The target is probable prefoldin subunit 6 from Pterygota.

Target sequence: MTNMTEEIQKNLKTELDKYKQVQKDFHKALSQRQQLDGQLNENIAVKKELDLLKSEDDVFKLIGPVLIKQDVEEAKQNVAKRMEYISSELKRVEELITTLDKKQDTHRETLEKYQQMFQQAQIKASFSQPKA

Starting binder sequence: MLLIDYLRIVYSRLKATKDPEERTRIARELIIIILLLEPGGAPETEKDIRTYYRLHALFPKMLRSAAQSPDGKTVSEAFIEELLSVIEEALS

The predicted pose of the binder on its target:
């Protein structure tokens, strides 16, 4: 009775700790996605505004307080490279989110099974042999 | 060239013309520069940081102002006045 119940409780504790860790990782990945989405949207808008410039217009890159002149086509290429990098990172984070979501489901199912096993063990213990 | 020196040039240009298309072009050029800032470039002072974020916050307002215009391309006088106000504070 006590051994069986104690083993189930140990398994519950271990699984709950794993579940909590996966939840933390999942929320971190969601935050990363939100950050990357914002960065991508800003770069899309920058690229659109750059496409409105004429070839003779001046474009500058800001490094700290200093402006350095930059060729319009080079600026477009640099923004496009940043967008490709951000898109690649979004794909990686989306795959991570999917993986973590599946792990959460698996841990949740395992926790539910251990909880049912604990309840059944408690019921069996309450039926222990009466006094005579 | 320092951002503050460029802002003086932009301010002078905006004061010199009332042509909506030219004012829009001037505003777009400035805002693109702000949006092209690399994250590793550290602003030197609190004033520089504040100026950067105030100008950066104007980007969605610029887009909205242009979209609401009759030709879908030129910014409103209200947006230009707000931009001038931000520049004036940076130059003060």
């Amino acid at each position: 009775m006590t051994n069986m119940t104690e083993e189930i409780q140990k398994n519950l504790k271990t699984e709950l700790d794993k579940y909590k860790q996966v939840q933390k990782d999942f929320h971190k990945a969601l935050s990363q996605r939100q950050q990357l989405d914002g960065q991508l949207n800003e770069n899309i808008a920058v690229k659109k505004e750059l496409d409105l410039l004429k070839s003779e217009d001046d474009v500058f890159k800001l490094i700290g307080p200093v402006l350095i002149k930059q060729d319009v086509e080079e600026a477009k290429q640099n923004v496009a490279k940043r967008m490709e990098y951000i898109s690649s990172e979004l794909k990686r984070v989306e795959e991570l989110i999917t993986t973590l979501d599946k792990k959460q489901d698996t841990h949740r199912e395992t926790l539910e099974k251990y909880q049912q096993m604990f309840q059944q063990a408690q019921i069996k213990a309450s039926f222990s042999q009466p006094k005579a | 060239m320092l951002l503050i020196d460029y802002l003086r040039i932009v301010y002078s240009r905006l004061k010199a013309t009332k042509d909506p298309e030219e004012r829009t072009r001037i505003a777009r050029e400035l805002i693109i520069i702000i949006l092209l800032l690399e994250p590793g470039g550290a602003p030197e002072t609190e004033k520089d940081i504040r100026t950067y974020y105030r100008l950066h916050a104007l980007f969605p307002k610029m887009l909205r102002s242009a979209a609401q215009s009759p030709d879908g391309k030129t910014v409103s006088e209200a947006f230009i006045e707000e931009l001038l106000s931000v520049i004036e504070e940076a130059l003060s």

Every structure and binding outcome here is a prediction from a modelled interface, not a measurement.

## Step 1: M1->Y

Once M1->Y is made, the predicted interaction with the target is undermined. The binder has no reliable pose with either residue at its N-terminus, so contacts cannot explain the decline. The starting design remains the running best.

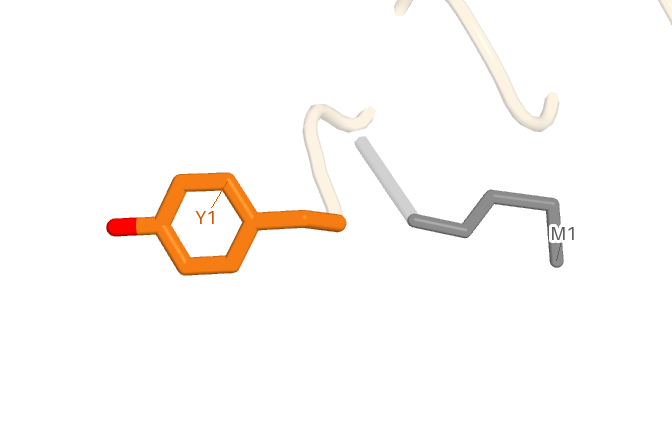
M1->Y with the old binder laid onto the new pose, the old side chain gray and the new one orange; target residues, blue in close-ups, are too distant to be drawn. The close-ups each come from a single predicted structure, whose polar contacts are dashed; the description keeps to bonds found in a majority of the models.

## Step 2: R28->M

For this binder, R28->M is predicted to hinder binding. Methionine removes a positive charge from helix 2, but neither version is placed on the target with enough certainty to assign contacts. The substitution is dropped.

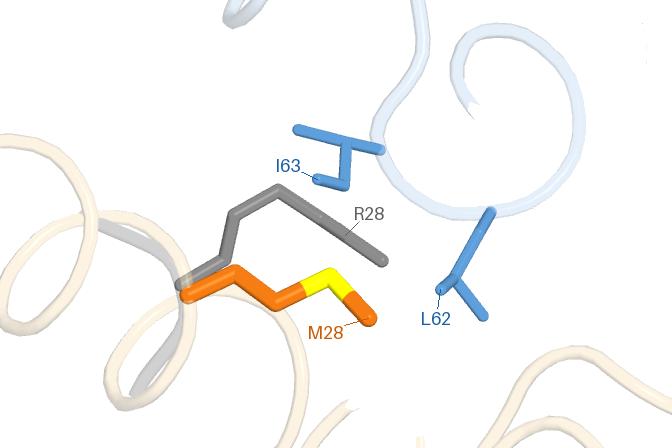
R28->M near target L62 and I63, with the old binder laid onto the new pose.

## Step 3: R28->I

R28->I is a predicted regression from the running best. A branched hydrophobic side chain at the same position also leaves the pose unresolved, with no contacts to interpret. The binder keeps R28.

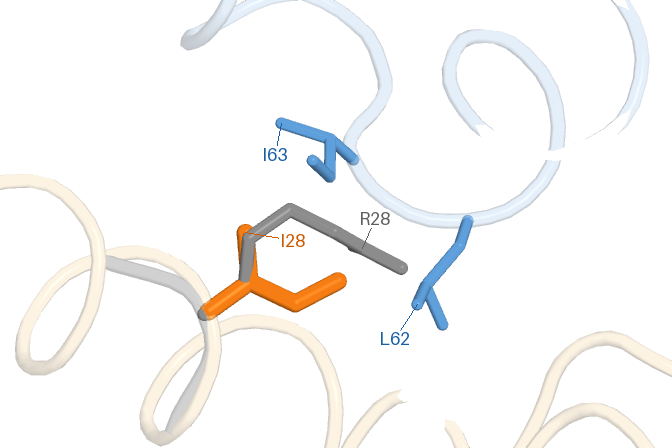
R28->I near target L62 and I63, with the old binder superimposed on the new pose.

## Step 4: I33->A

The predicted effect of I33->A on binding, judged against the running best, is a large improvement. The binder now adopts a well-defined pose, in which A33 of helix 2 rests against target F60 and forms a backbone-to-backbone hydrogen bond with target L62. That bond requires a close approach to the target strand, which alanine probably permits and the bulkier isoleucine obstructs. I33->A is carried forward.

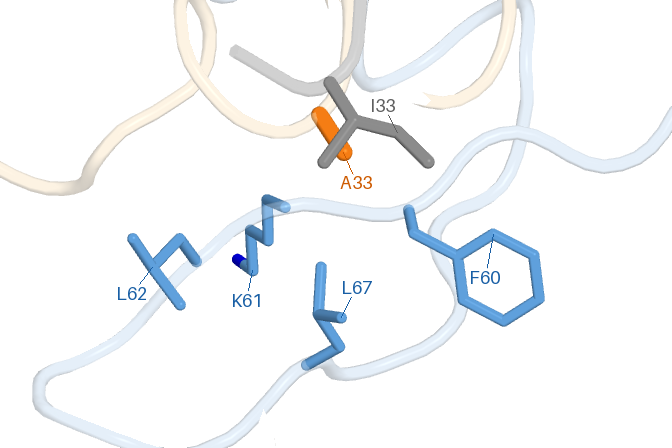
I33->A with target F60, K61, L62 and L67.

## Step 5: R28->E

Once R28->E is made, the modelled interaction is severely undermined. In the running best, binder R28 forms a salt bridge with target E49; with glutamate, the complex no longer has a dependable pose. The charge reversal probably turns attraction into repulsion. A preference for positive charge would also fit the methionine and isoleucine results, although those lacked a defined pose. R28 stays.

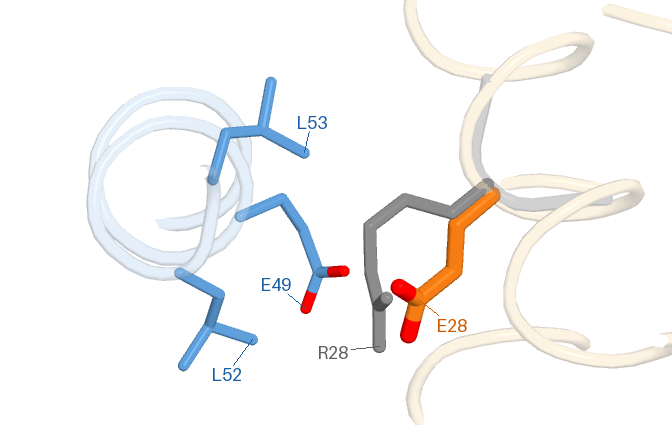
R28->E laid onto the earlier design's pose, with target E49, L52 and L53.

## Step 6: L63->Q

For this binder, L63->Q is expected to hinder binding. L63, in binder helix 3, lies against target E49, whereas glutamine only grazes target A45. Leucine plausibly covers the aliphatic part of the glutamate better than a polar amide can. The running best is unchanged.

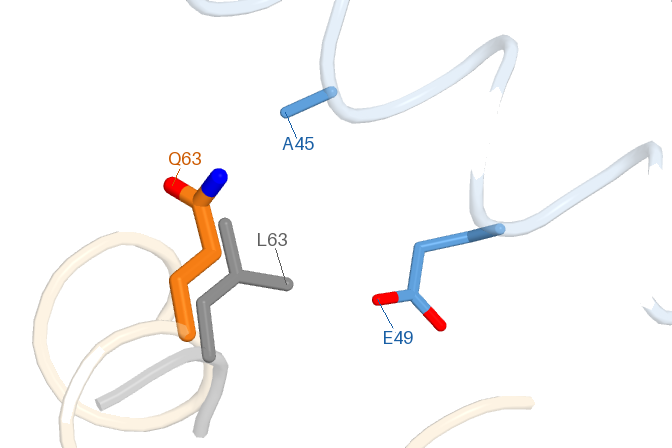
L63->Q with target A45 and E49.

## Step 7: L63->K

L63->K is a computed regression from the running best and is set aside. Lysine forms no salt bridge with target E49, only brushing it and A45. Binder I32 gains contact with target L53, but binder L35 loses its packing against target E42, and binder F59 loses target E42 and V46. Together with the glutamine result, this suggests that position 63 serves best as a hydrophobic contact, even beside an acidic residue.

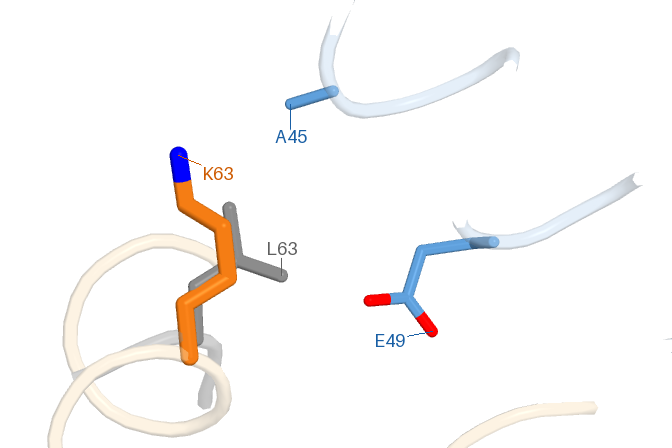
L63->K with target A45 and E49.

## Step 8: L35->K

The predicted effect of L35->K on binding is a reduction. In binder helix 2, L35 contacts target E42 and V46, and its backbone hydrogen-bonds to target R82. Lysine keeps the packing and adds a salt bridge with E42, but loses the R82 bond. The hydrogen bonds from binder A33 to target L62 and from binder H56 to target E42 also disappear. The new charge pair apparently fails to repay these losses, and L35 is retained.

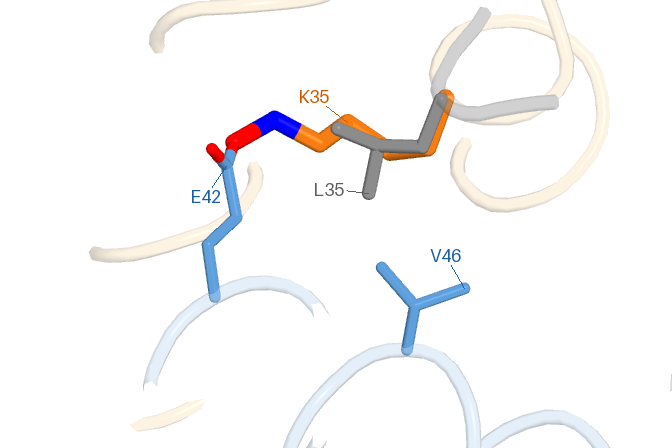
L35->K with target E42 and V46.

## Step 9: I32->L

Once I32->L is made, the predicted interaction is strengthened. This helix 2 residue stays against target E49 and exchanges target L50 for L53, while binder M1 loses contact with target F60. Leucine branches farther from the backbone and generally suits helices better than isoleucine, so either fit or helix stability may contribute. I32->L joins I33->A in the running best.

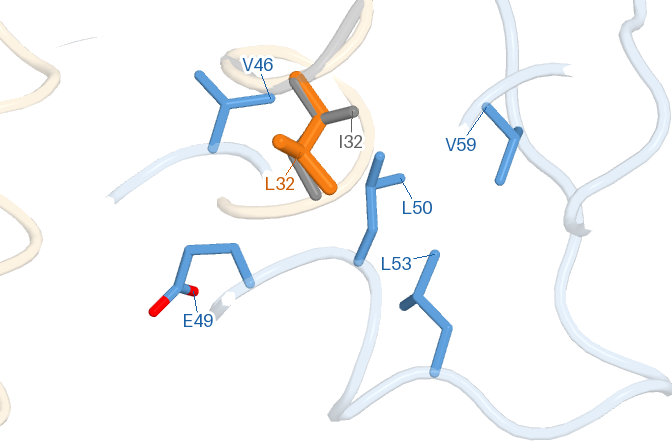
I32->L with target V46, E49, L50, L53 and V59.

## Step 10: I34->L

For this binder, I34->L is predicted to hinder binding severely. I34, also in helix 2, only skims target L62, and leucine makes fuller contact with it. Elsewhere, binder L36 gains target A75, while binder L3 loses target L67. Leucine may displace the neighbouring helix 1 contact, but these changes do not clearly account for so large a decline. I34 stays.

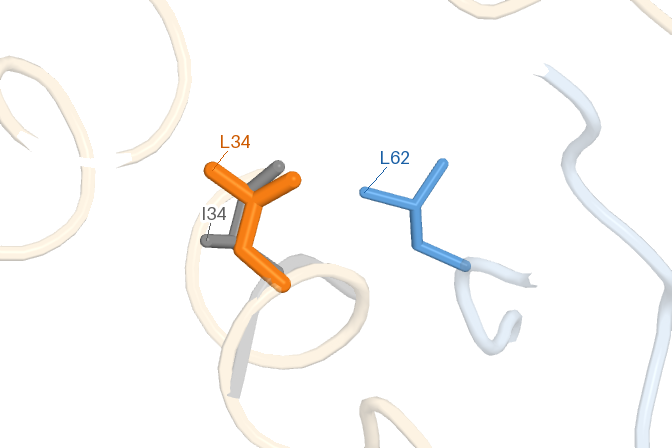
I34->L with target L62.

## Step 11: L37->K

L37->K is a predicted improvement on the running best. This binder loop residue keeps its contact with target L62 and gains a backbone hydrogen bond to target R82. Farther along the loop, the backbone bond with target G64 passes from binder G41 to G40, and binder A42 and E44 settle against target P65 and G64, respectively. Since lysine forms no salt bridge with the target, the benefit probably comes from a better-seated loop. L37->K is carried forward.

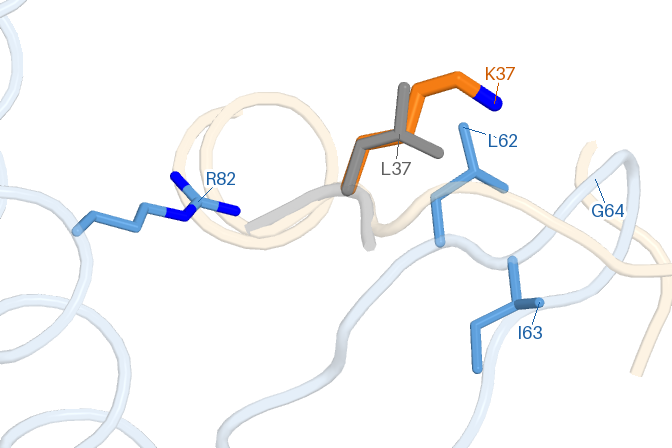
L37->K with target L62, I63, G64 and R82.

## Step 12: E44->D

The computed effect of E44->D on binding is about neutral. The shorter acidic residue still meets target G64, and contact with target P65 shifts from binder A42 to L2. This loop position appears indifferent to the small change in length. The running best keeps E44.

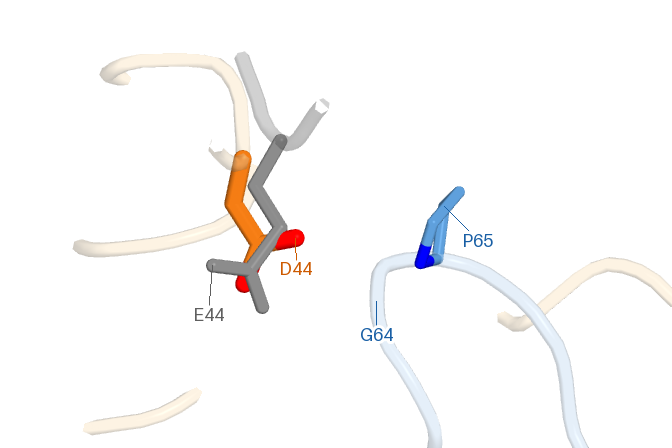
E44->D with target G64 and P65.

## Step 13: A42->S

Once A42->S is made, the predicted interaction is preserved much as in the running best. Either small residue in the binder loop sits against target P65, and the added hydroxyl finds no partner on the target. The substitution is not adopted.

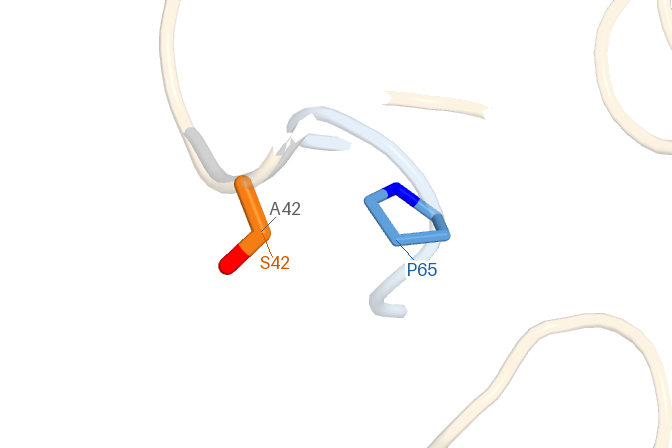
A42->S with target P65.

## Step 14: F59->H

For this binder, F59->H is predicted to hinder binding greatly. From binder helix 3, F59 spans E42, A45, V46 and E49 on a target helix, whereas histidine makes only marginal contact with A45. Binder L32 also trades target E49 for L50, and binder E29 loses its contacts with target D58 and F60. The smaller, more polar ring seems unable to cover this helical face. F59 is retained.

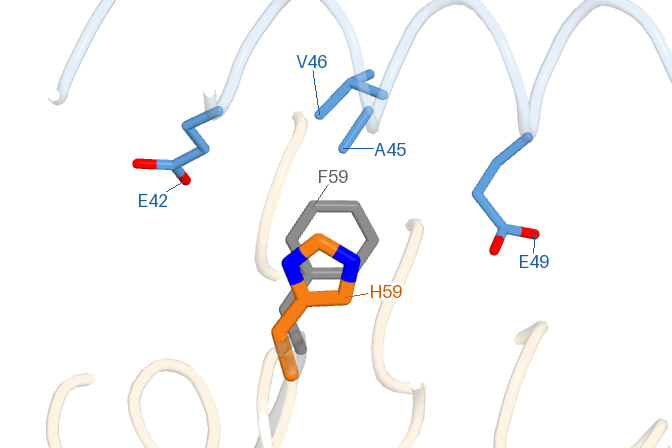
F59->H with target E42, A45, V46 and E49.

## Step 15: H56->R

H56->R brings essentially no predicted change from the running best. The hydrogen bond from this helix 3 residue to target E42 becomes a salt bridge. Either polar interaction appears adequate, perhaps because desolvating and ordering arginine offsets the added attraction. The binder keeps H56.

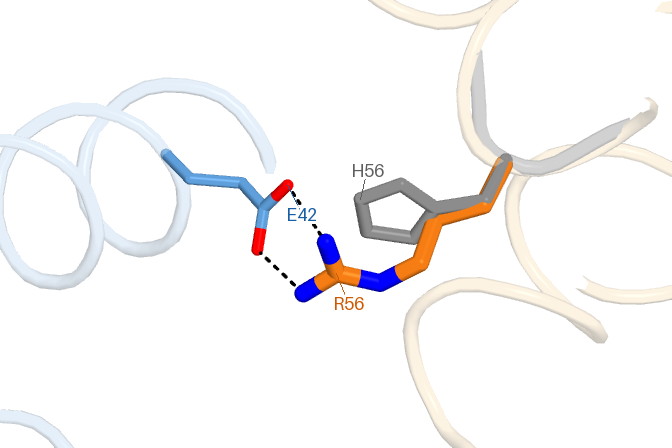
H56->R with target E42.

## Step 16: G41->D

The modelled effect of G41->D on binding is roughly neutral. Binder G41 lightly touches target I63, and aspartate has no persistent target contact. The backbone bond with target G64 moves from binder G40 to E38, binder E44 gains target P65, and binder L36 loses target L50. The loop seems to absorb the substitution through compensating shifts, and G41 stays.

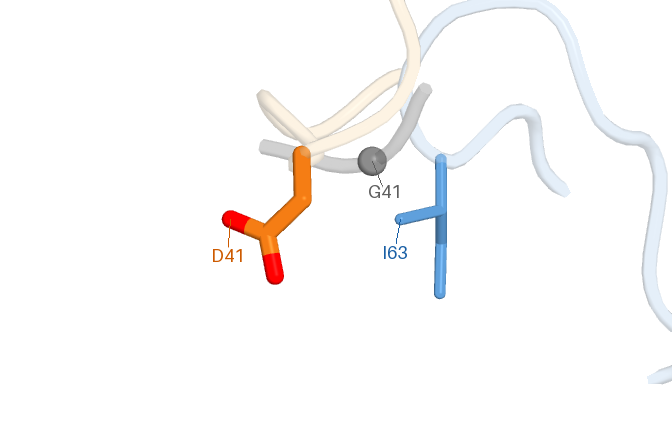
G41->D with target I63.

## Step 17: E29->R

Once E29->R is made, the expected interaction remains about that of the running best. E29, in binder helix 2, lies near the like charge of target D58 and leans on target F60. Arginine removes the charge conflict, but only grazes D58 and gives up F60. The two effects may cancel, and the substitution is not kept.

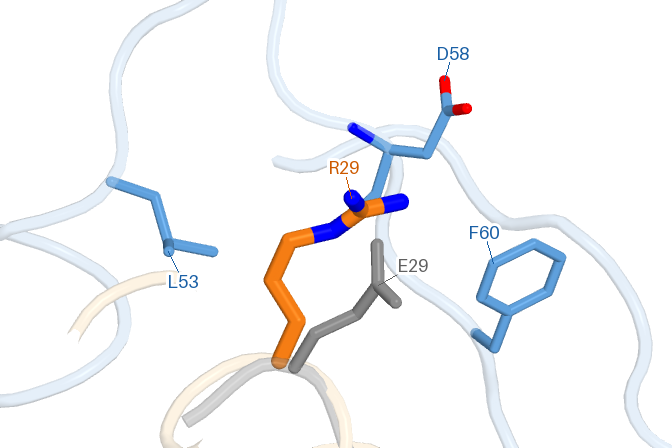
E29->R with target L53, D58 and F60.

## Step 18: L3->M

For this binder, L3->M is predicted to be about binding-neutral. Both helix 1 residues nestle against target L62 and L67 and share a backbone hydrogen bond with target P65. A hydrophobic side chain of similar size seems sufficient. L3 remains in the running best.

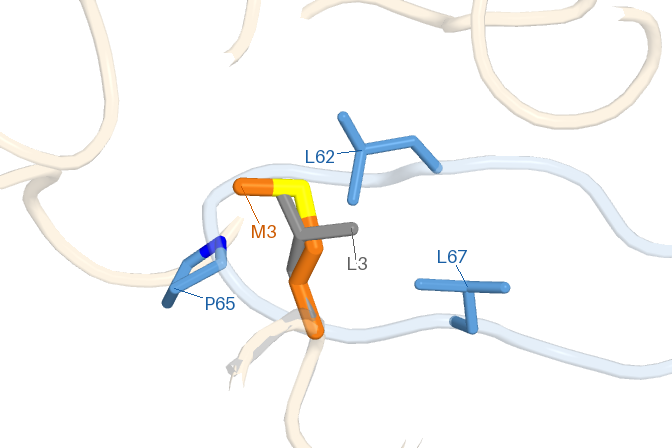
L3->M with target L62, P65 and L67.

## Step 19: Y52->H

Y52->H yields no appreciable change in predicted binding. Either ring in binder helix 3 scarcely reaches target L62, so there is probably little interface contact to lose. Y52 is retained.

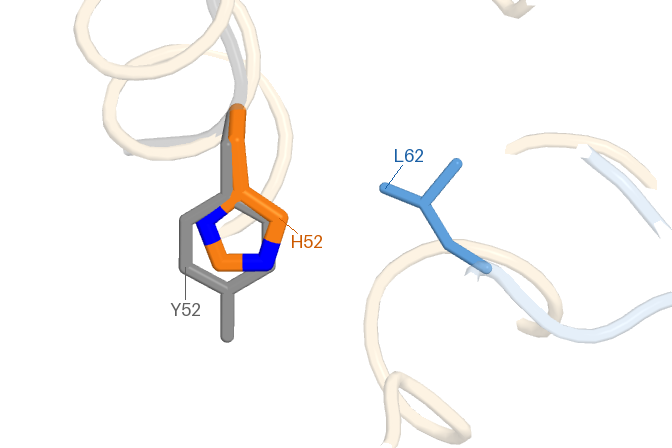
Y52->H with target L62.

## Overall best design

The best design carries I32->L/I33->A/L37->K. It is predicted to bind far better than the start and has a confidently modelled interface.

Final binder sequence: MLLIDYLRIVYSRLKATKDPEERTRIARELILAILLKEPGGAPETEKDIRTYYRLHALFPKMLRSAAQSPDGKTVSEAFIEELLSVIEEALS

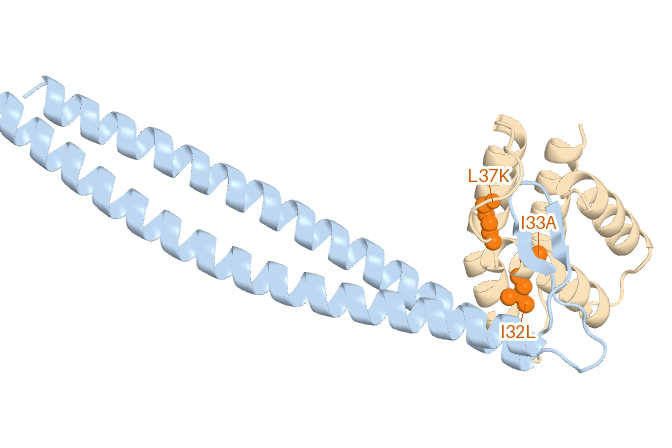
The final complex, with the target pale blue, the binder pale orange and side chains that differ from the start shown as orange spheres.

## What the target wants from a binder

The predictions favor a binder that engages both the target's strand and loop segment from F60 to L67 and its helical face from E42 to L50. Against the first, they favor a small residue at binder position 33, where alanine allows backbone bonding to target L62, and leucine or methionine at position 3. Lysine is preferred to leucine at binder position 37. In the final model, the backbones of binder residues 35 to 37 hydrogen-bond to target R82, and binder E38 forms a salt bridge with target K61.

Against the helical face, the predictions favor hydrophobic coverage despite the acidic residues: phenylalanine at binder position 59 and leucine at 32, 35 and 63. Polar partners are favored at binder position 28, with arginine facing target E49, and at 56, with histidine or arginine facing target E42. Binder positions 29, 41, 42, 44 and 52 each tolerate the one alternative tried.

The predictions argue most strongly against isoleucine at binder position 33, glutamate at 28, histidine at 59 and leucine at 34. They also discourage trading a well-packed leucine for lysine merely because a target glutamate is near. Even conservative changes depend on their site, since replacing isoleucine with leucine improves predicted binding at binder position 32 and sharply reduces it at 34.